Nanobody design against a phasin from Aurantimonadaceae

The starting design is a 125-residue nanobody (VHH) modelled against a helical surface of its target, a phasin from Aurantimonadaceae. Every structure and every verdict on binding here is computed rather than measured.

Starting nanobody: QVQLVESGGGSVQAGGSLRLSCAASGSRYRLDIMGWFRQAPGKEREGVAALLTYSGSTYYANSVKGRFTVSLDNAKNTVYLQMNSLKPEDTALYYCAASLHLNYKVLKPEGYNYWGQGTQVTVSA

Target phasin: MSETRGDPFAMPNAQSMLGMDPSQMNETFRSMTQKSMEQSKEAYGRMKAAADEATKALESTMENAHQGSLQLSKRAIDAMRTNAELGFQHLDSMMTAKTFAEMIEMQTAYVRKQVEMATDQVKEMQTLTQAVAQDMMKPGRDAFQKASKGN

Predicted starting complex, target first:
């Protein structure tokens, strides 16, 4: 190859630029093919892991939505039970009033209690609703963050 | 959940004094009535004293009127029963009770939602 170095056009061609005999070309091609297969295998592995995490996130989201719906329904039923019990107790107590002044005091106390309970029940439902909403979003957010970071 | 914890019970000679305390905790809502009951062996539980927490009105059984005083410390959520001129007949297990709603069964057990475990008061001759 170096014999014609002083003649710049004698041997420079595509074959010289590659500089490979058939054996070297075979080894290079095999090495490039193996690296490509390894990279594809790793990419497939990352895609499978991301899919598995997405599946887990979906399952967790559906579980959290079901549990959240049950919690909200239970709290609503408990609130209705508490209010009904207070109402029955008030009606029963009204039967014990002997004066108009006693009836006014009992009604005032009942209204005061109703406002206190309603305020507390509204705050509790708002807090629970926010917590359930966050629980429903968390698995998807975590799966997205894992997929983004895992590259 | 409302918890009522009594304290201050014990033994004393006739003519002596004791002061019972009842601390209320765990209530989401203000208790409208706080009261004291007692039960001697072989007898029914009877109302002793009661206090309406909003007005400060007090009620007493005739047997203790003039000798016992019920009071409330709102800051500590604690009701007290000051028992003076104690008699052997006052020997009983004393219970604290509370109601979430106003009613005029203040000396009857039916007027109360929550009960303490009781504290023993013994008055010796």
């Amino acid at each position: 190859m170096s014999e014609t170095r002083g003649d710049p056009f004698a041997m420079p061609n595509a074959q010289s630029m590659l500089g490979m005999d058939p054996s070297q070309m075979n080894e290079t091609f095999r090495s490039m093919t193996q690296k490509s297969m390894e990279q594809s295998k790793e990419a497939y592995g990352r895609m499978k892991a991301a899919a598995d995490e997405a599946t887990k996130a979906l399952e967790s989201t559906m579980e959290n939505a079901h549990q959240g719906s049950l919690q909200l329904s239970k709290r609503a039923i408990d609130a209705m039970r508490t209010n009904a019990e207070l109402g029955f107790q008030h009606l029963d107590s009204m039967m014990t009033a002997k004066t108009f002044a006693e009836m006014i005091e009992m009604q005032t106390a009942y209204v005061r209690k109703q406002v206190e309970m309603a305020t507390d029940q509204v705050k509790e439902m708002q807090t629970l609703t926010q917590a359930v909403a966050q629980d429903m979003m968390k698995p998807g957010r975590d799966a997205f963050q894992k997929a983004s970071k895992g590259n | 959940q409302v918890q009522l914890v009594e304290s201050g019970g014990g033994s004393v000679q006739a003519g002596g004094s004791l002061r019972l305390s009842c601390a209320a905790s765990g209530s989401r809502y203000r208790l409208d009535i706080m009261g004291w009951f007692r039960q001697a062996p072989g007898k029914e539980r009877e109302g002793v004293a009661a206090l309406l927490t909003y007005s400060g009105s007090t009620y007493y059984a005739n047997s203790v009127k003039g000798r016992f005083t019920v009071s409330l410390d709102n800051a500590k959520n604690t009701v007290y029963l000051q028992m003076n001129s104690l008699k052997p007949e006052d020997t009983a297990l004393y219970y604290c009770a509370a109601s979430l709603h106003l009613n005029y069964k203040v000396l009857k057990p039916e007027g109360y939602n929550y009960w303490g475990q009781g504290t023993q008061v013994t008055v010796s001759a």

Numbering is sequential along each chain, not by an antibody scheme. In the binder's CDR1, Arg28 forms salt bridges with target Asp120 and Glu124, Tyr29 lies against target Glu116, Met117 and Asp120, and Asp32 pairs with target Lys113. In CDR2, Tyr54 meets target Arg112, while CDR3 contacts target residues from Gln89 to Lys113. Each step makes one substitution in the reference, the best binder so far, and is judged against it.

Step 1. After Tyr29 to Lys, the predicted interface is far less stable. The tyrosine rests on target Glu116, Met117 and Asp120 and hydrogen bonds to Asp120, whereas the lysine variant cannot be placed reliably. A positive charge near these acids seems a poor replacement for the ring.

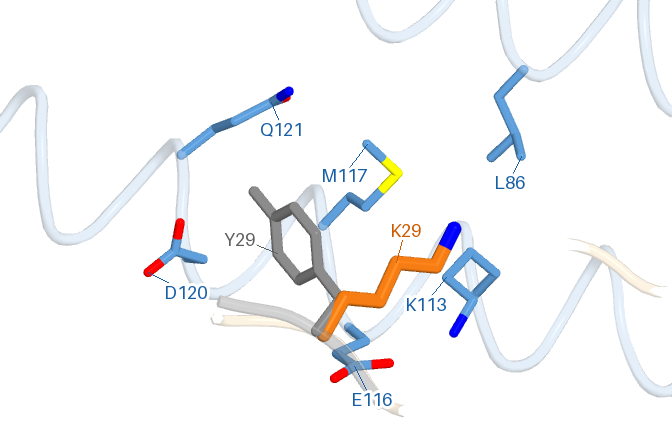
Tyr29 to Lys, overlaid on the reference pose, with the old side chain gray, the new one orange and target residues, including Glu116, Met117 and Asp120, blue. These views use one predicted model apiece and draw its polar contacts as dashes; some don't hold up in repeat predictions, and the text doesn't count them.

Step 2. The takeaway for Leu31 to Phe is that predicted binding improves, and this variant becomes the reference. Neither side chain touches the target consistently, and binder Leu100 loses its backbone hydrogen bond to target Lys113, so the contacts do not explain the gain.

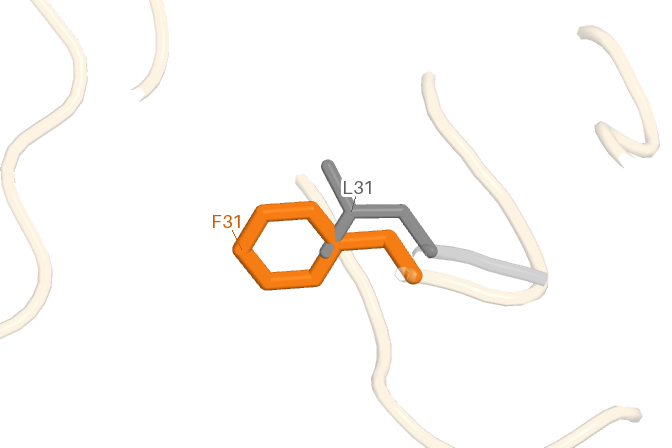
Leu31 to Phe, with no target residue near enough to draw.

Step 3. Made in this reference, Arg30 to Ser appears to strongly disfavor modelled binding. The arginine's backbone hydrogen bonds to target Lys113 and Glu116. Serine could in principle do the same, but the variant has no dependable pose, leaving the cause unclear.

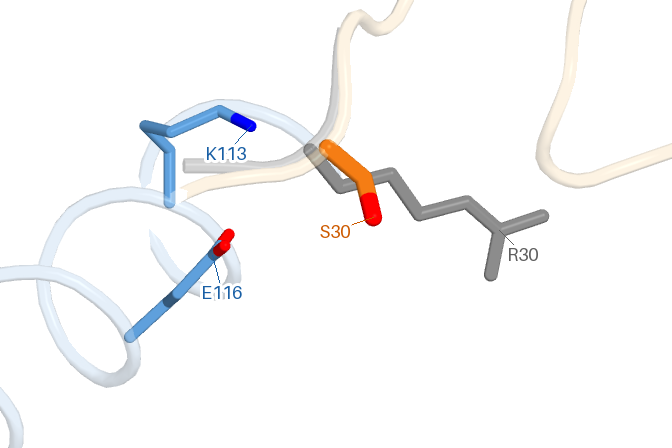
Arg30 to Ser, overlaid on the reference pose beside target Lys113 and Glu116.

Step 4. With Arg30 to Tyr, the interface is predicted to be much less stable. Again no trustworthy pose emerges, so there is no telling whether the backbone bonds to target Lys113 and Glu116 survive.

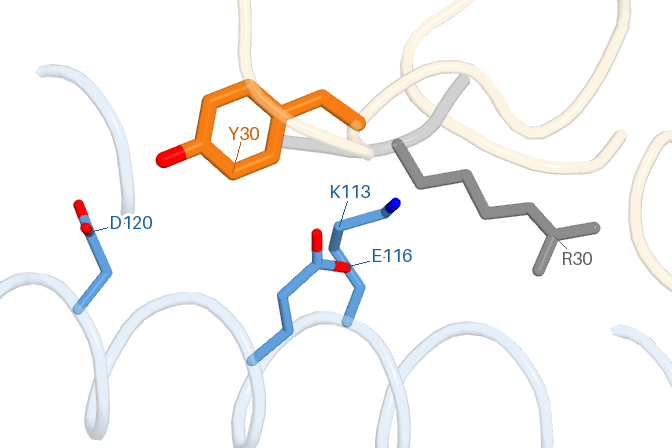
Arg30 to Tyr, overlaid on the reference pose beside target Lys113, Glu116 and Asp120.

Step 5. For Tyr29 to Arg, the upshot is that predicted binding deteriorates sharply. The variant's placement is uncertain. Like lysine, arginine apparently cannot stand in for the ring that covers target Met117 and the acids around it.

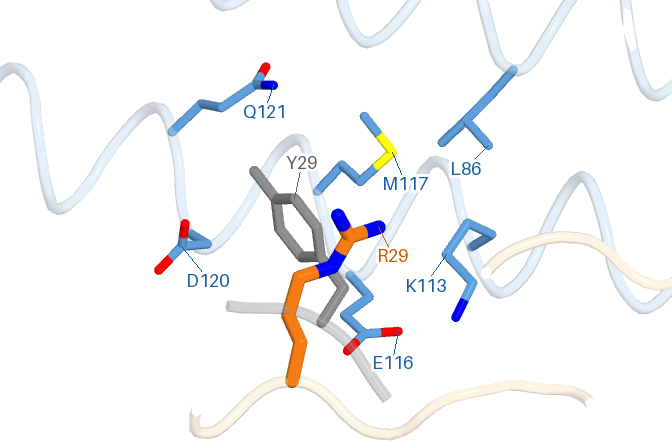
Tyr29 to Arg, overlaid on the reference pose near target Glu116, Met117 and Asp120.

Step 6. On its own, Tyr29 to Gly is predicted to disfavor binding heavily. Glycine removes the side chain, and no convincing pose remains. Since this substitution adds no charge, losing the tyrosine's packing and hydrogen bond is the likely problem shared by all three replacements.

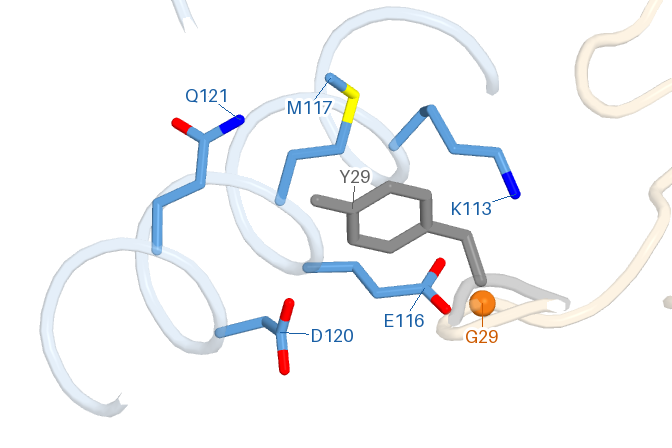
Tyr29 to Gly, overlaid on the reference pose near target Glu116, Met117 and Asp120.

Step 7. After binder Asn113 to Arg, in CDR3, the modelled interface is plausibly less stable. The asparagine only grazes target Gln89, and the arginine only grazes target Glu85, without forming a salt bridge. Such faint contacts leave the loss unexplained.

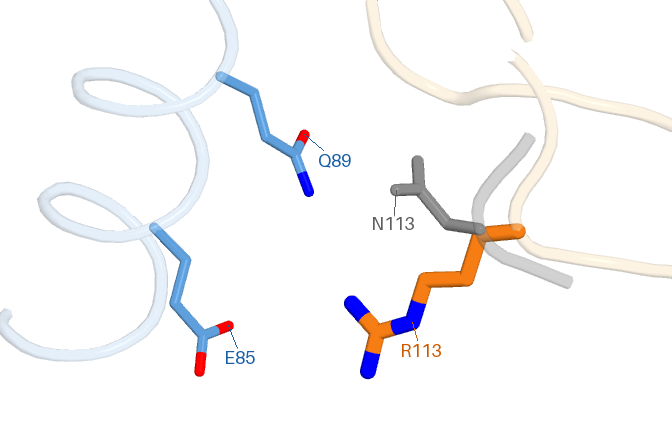
Binder Asn113 to Arg, with target Glu85 and Gln89.

Step 8. The verdict on His101 to Leu is that predicted binding improves, and Leu101 joins Phe31 in the reference. This CDR3 histidine leans on target Gln89 and hydrogen bonds to it and to Ser93. Leucine gives up those bonds and nestles against target Leu86, Gln89, His90 and Tyr110. Binder Leu100 also gains contact with target Leu86 and recovers its backbone bond to Lys113, suggesting that this patch rewards nonpolar packing.

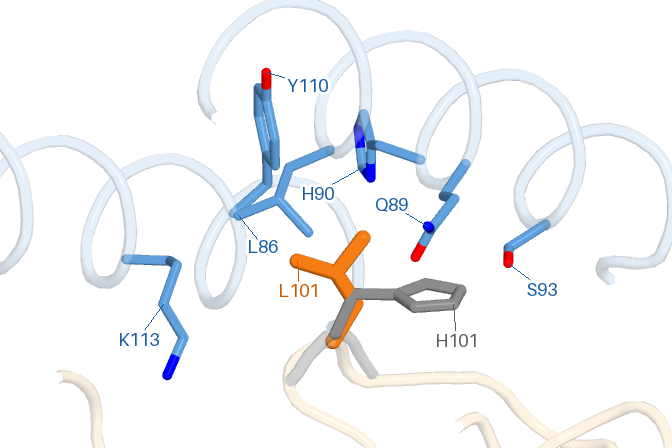
His101 to Leu, with target Leu86, Gln89, His90, Ser93, Tyr110 and Lys113.

Step 9. Taken alone, Tyr54 to Leu appears binding-neutral in the prediction, so the reference keeps tyrosine. The ring lies against target Arg112, which leucine hardly reaches, while binder Asn113 gains a hydrogen bond to target Gln89. Either the CDR2 contact matters little or the new bond offsets its loss.

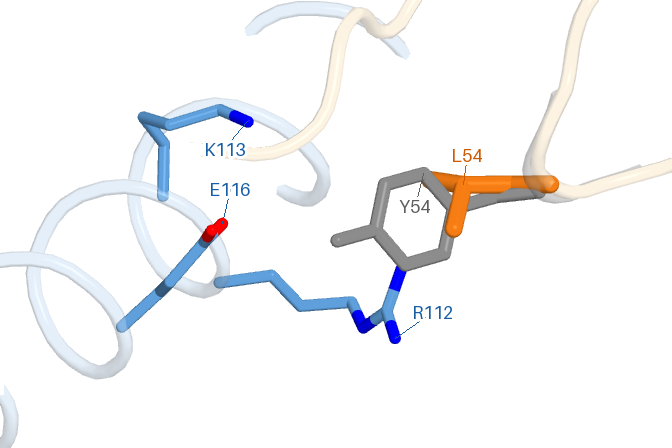
Tyr54 to Leu, with target Arg112, Lys113 and Glu116.

Step 10. After Lys105 to Asn, the computed interface is about as stable as before, and the reference is unchanged. Both CDR3 side chains rest on target Thr96, a contact that seems not to need a positive charge.

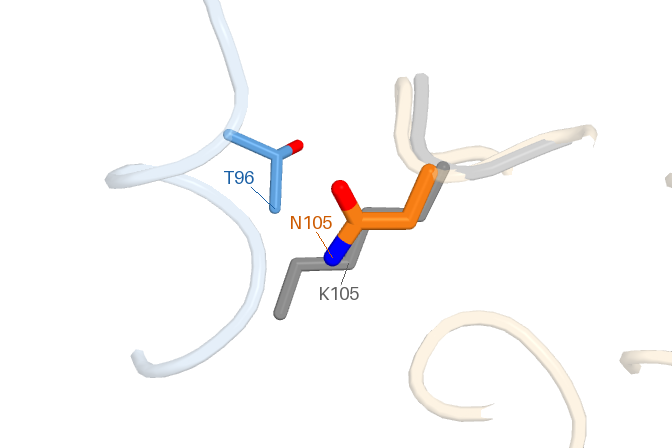
Lys105 to Asn, with target Thr96.

Step 11. The result for Arg28 to Gly is that predicted binding deteriorates. Glycine loses the salt bridges to target Asp120 and Glu124 and merely brushes Asp120, while binder Tyr29 loses its packing against target Glu116. The arginine thus seems worthwhile despite lying near the like charge of target Arg75.

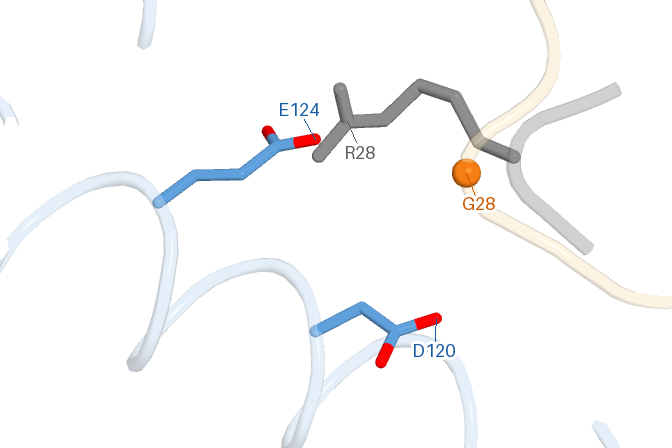
Arg28 to Gly, with target Asp120 and Glu124.

Step 12. By itself, Asn103 to Ser appears to disfavor modelled binding. This CDR3 asparagine lightly touches target Ser93 and Met106; serine does likewise and also skims Thr96. Binder Asn113 gains a hydrogen bond to target Gln89, so the contacts offer no clear reason for the decline.

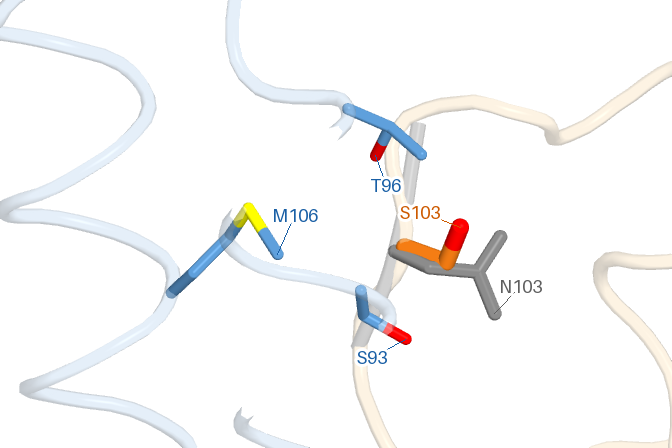
Asn103 to Ser, with target Ser93, Thr96 and Met106.

Step 13. After Arg30 to Ser, made in the current reference, the predicted interface is more stable, and the substitution is carried forward. Serine keeps the backbone bonds to target Lys113 and Glu116 and adds side-chain hydrogen bonds to both, while binder Arg28 gains packing against target Asp120. The same substitution fares far worse in step 3, where the only difference is histidine at binder position 101. Leu101 may secure a pose in which the small hydroxyl can reach its partners.

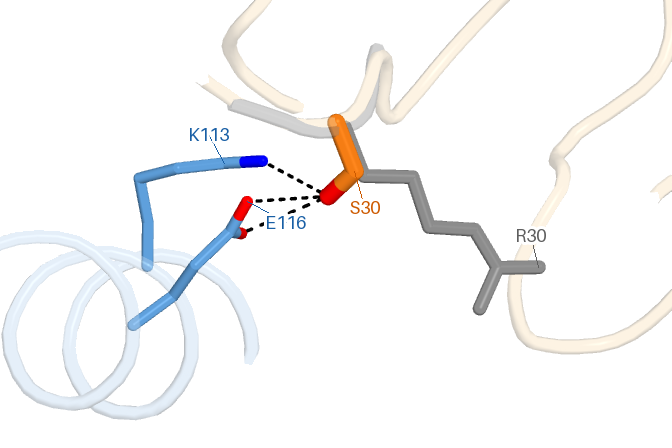
Arg30 to Ser, with target Lys113 and Glu116.

Step 14. The takeaway for Tyr104 to Asn is that predicted binding holds steady, and the reference stands. This CDR3 tyrosine lies against target Glu102 and Met106 and hydrogen bonds to Glu105. Asparagine instead bonds to target Glu102 and to Thr96, including its backbone, in what looks like an even trade.

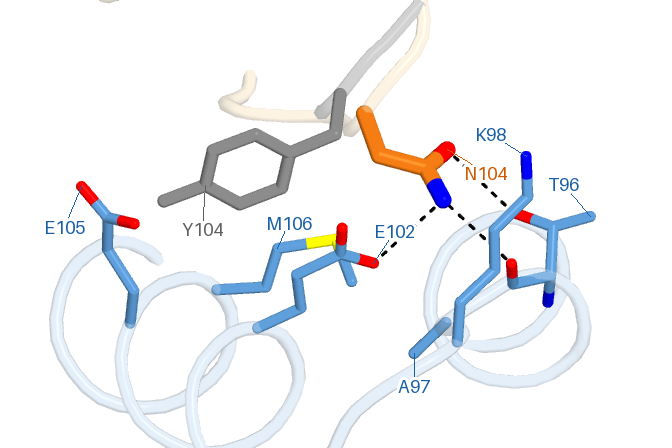
Tyr104 to Asn, with target Thr96, Glu102, Glu105 and Met106.

Step 15. In isolation, Tyr104 to Leu is predicted to be binding-neutral and is not adopted. Leucine retains packing against target Glu102 and Met106 and adds Ala97, but loses the bond to Glu105. Binder Lys105 also stops resting on target Thr96. The aromatic ring appears dispensable here.

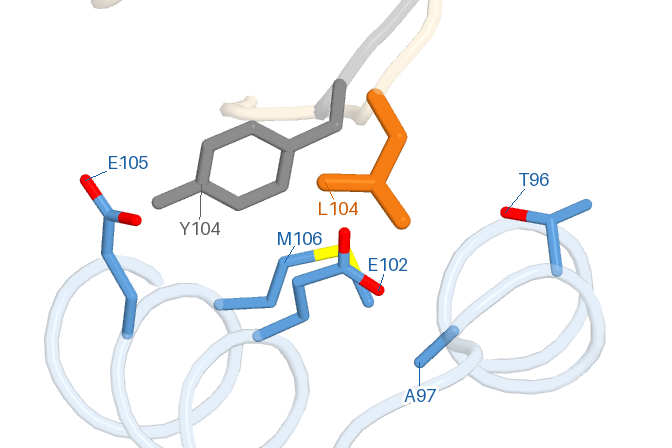
Tyr104 to Leu, with target Thr96, Ala97, Glu102, Glu105 and Met106.

Step 16. After Leu102 to Ala, the modelled interface is plausibly less stable. This CDR3 leucine spans target Glu105, Met106 and Ala109, whereas alanine scarcely reaches Ala109, and binder Tyr29 loses its packing against target Glu116. New salt bridges, from binder Asp32 to target Arg112 and binder Lys105 to target Asp92, apparently do not repay the lost packing.

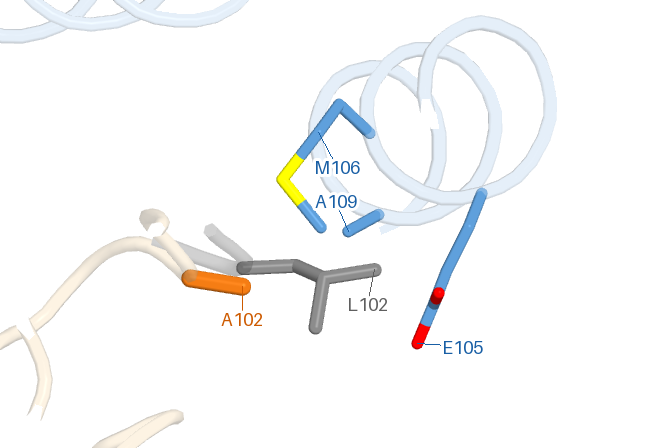
Leu102 to Ala, with target Glu105, Met106 and Ala109.

The best design comes from step 13 and combines Leu31 to Phe, His101 to Leu and Arg30 to Ser. It is predicted to bind far better than the start, with moderate confidence in its modelled interface.

Final nanobody: QVQLVESGGGSVQAGGSLRLSCAASGSRYSFDIMGWFRQAPGKEREGVAALLTYSGSTYYANSVKGRFTVSLDNAKNTVYLQMNSLKPEDTALYYCAASLLLNYKVLKPEGYNYWGQGTQVTVSA

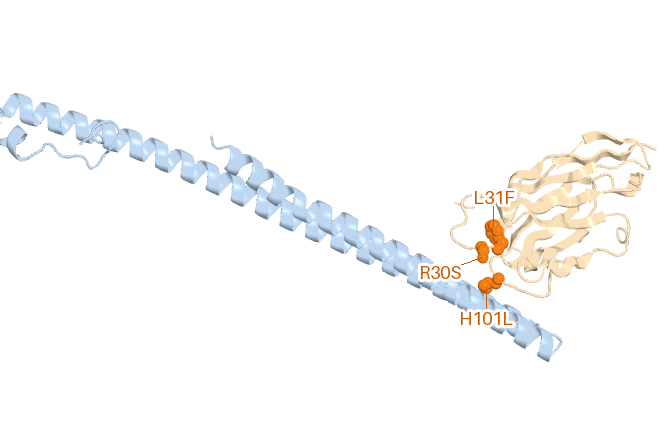
The whole final complex, with the target pale blue, the binder pale orange and the side chains that differ from the start as orange spheres.

The predictions favor a binder that holds these helices through CDR1 and CDR3. In CDR1, they favor positively charged Arg28 facing target Asp120 and Glu124, and aromatic Tyr29 across target Glu116, Met117 and Asp120. Phe31 helps without steady target contact, and small, polar Ser30 helps beside target Lys113 and Glu116, but only in the design that has Leu101. In CDR3, they favor nonpolar bulk, with Leu101 against target Leu86 and Tyr110 and Leu102 against target Met106 and Ala109. Binder positions 54, 104 and 105 tolerate the substitutions tried, without gain.

The predictions argue against replacing binder Tyr29 with a basic residue or glycine, stripping back Arg28 or Leu102, and changing Asn103 to Ser or Asn113 to Arg. Tyrosine at binder position 30 is also disfavored, though it is tested only alongside His101, and serine shows that a verdict there can depend on the rest of the binder.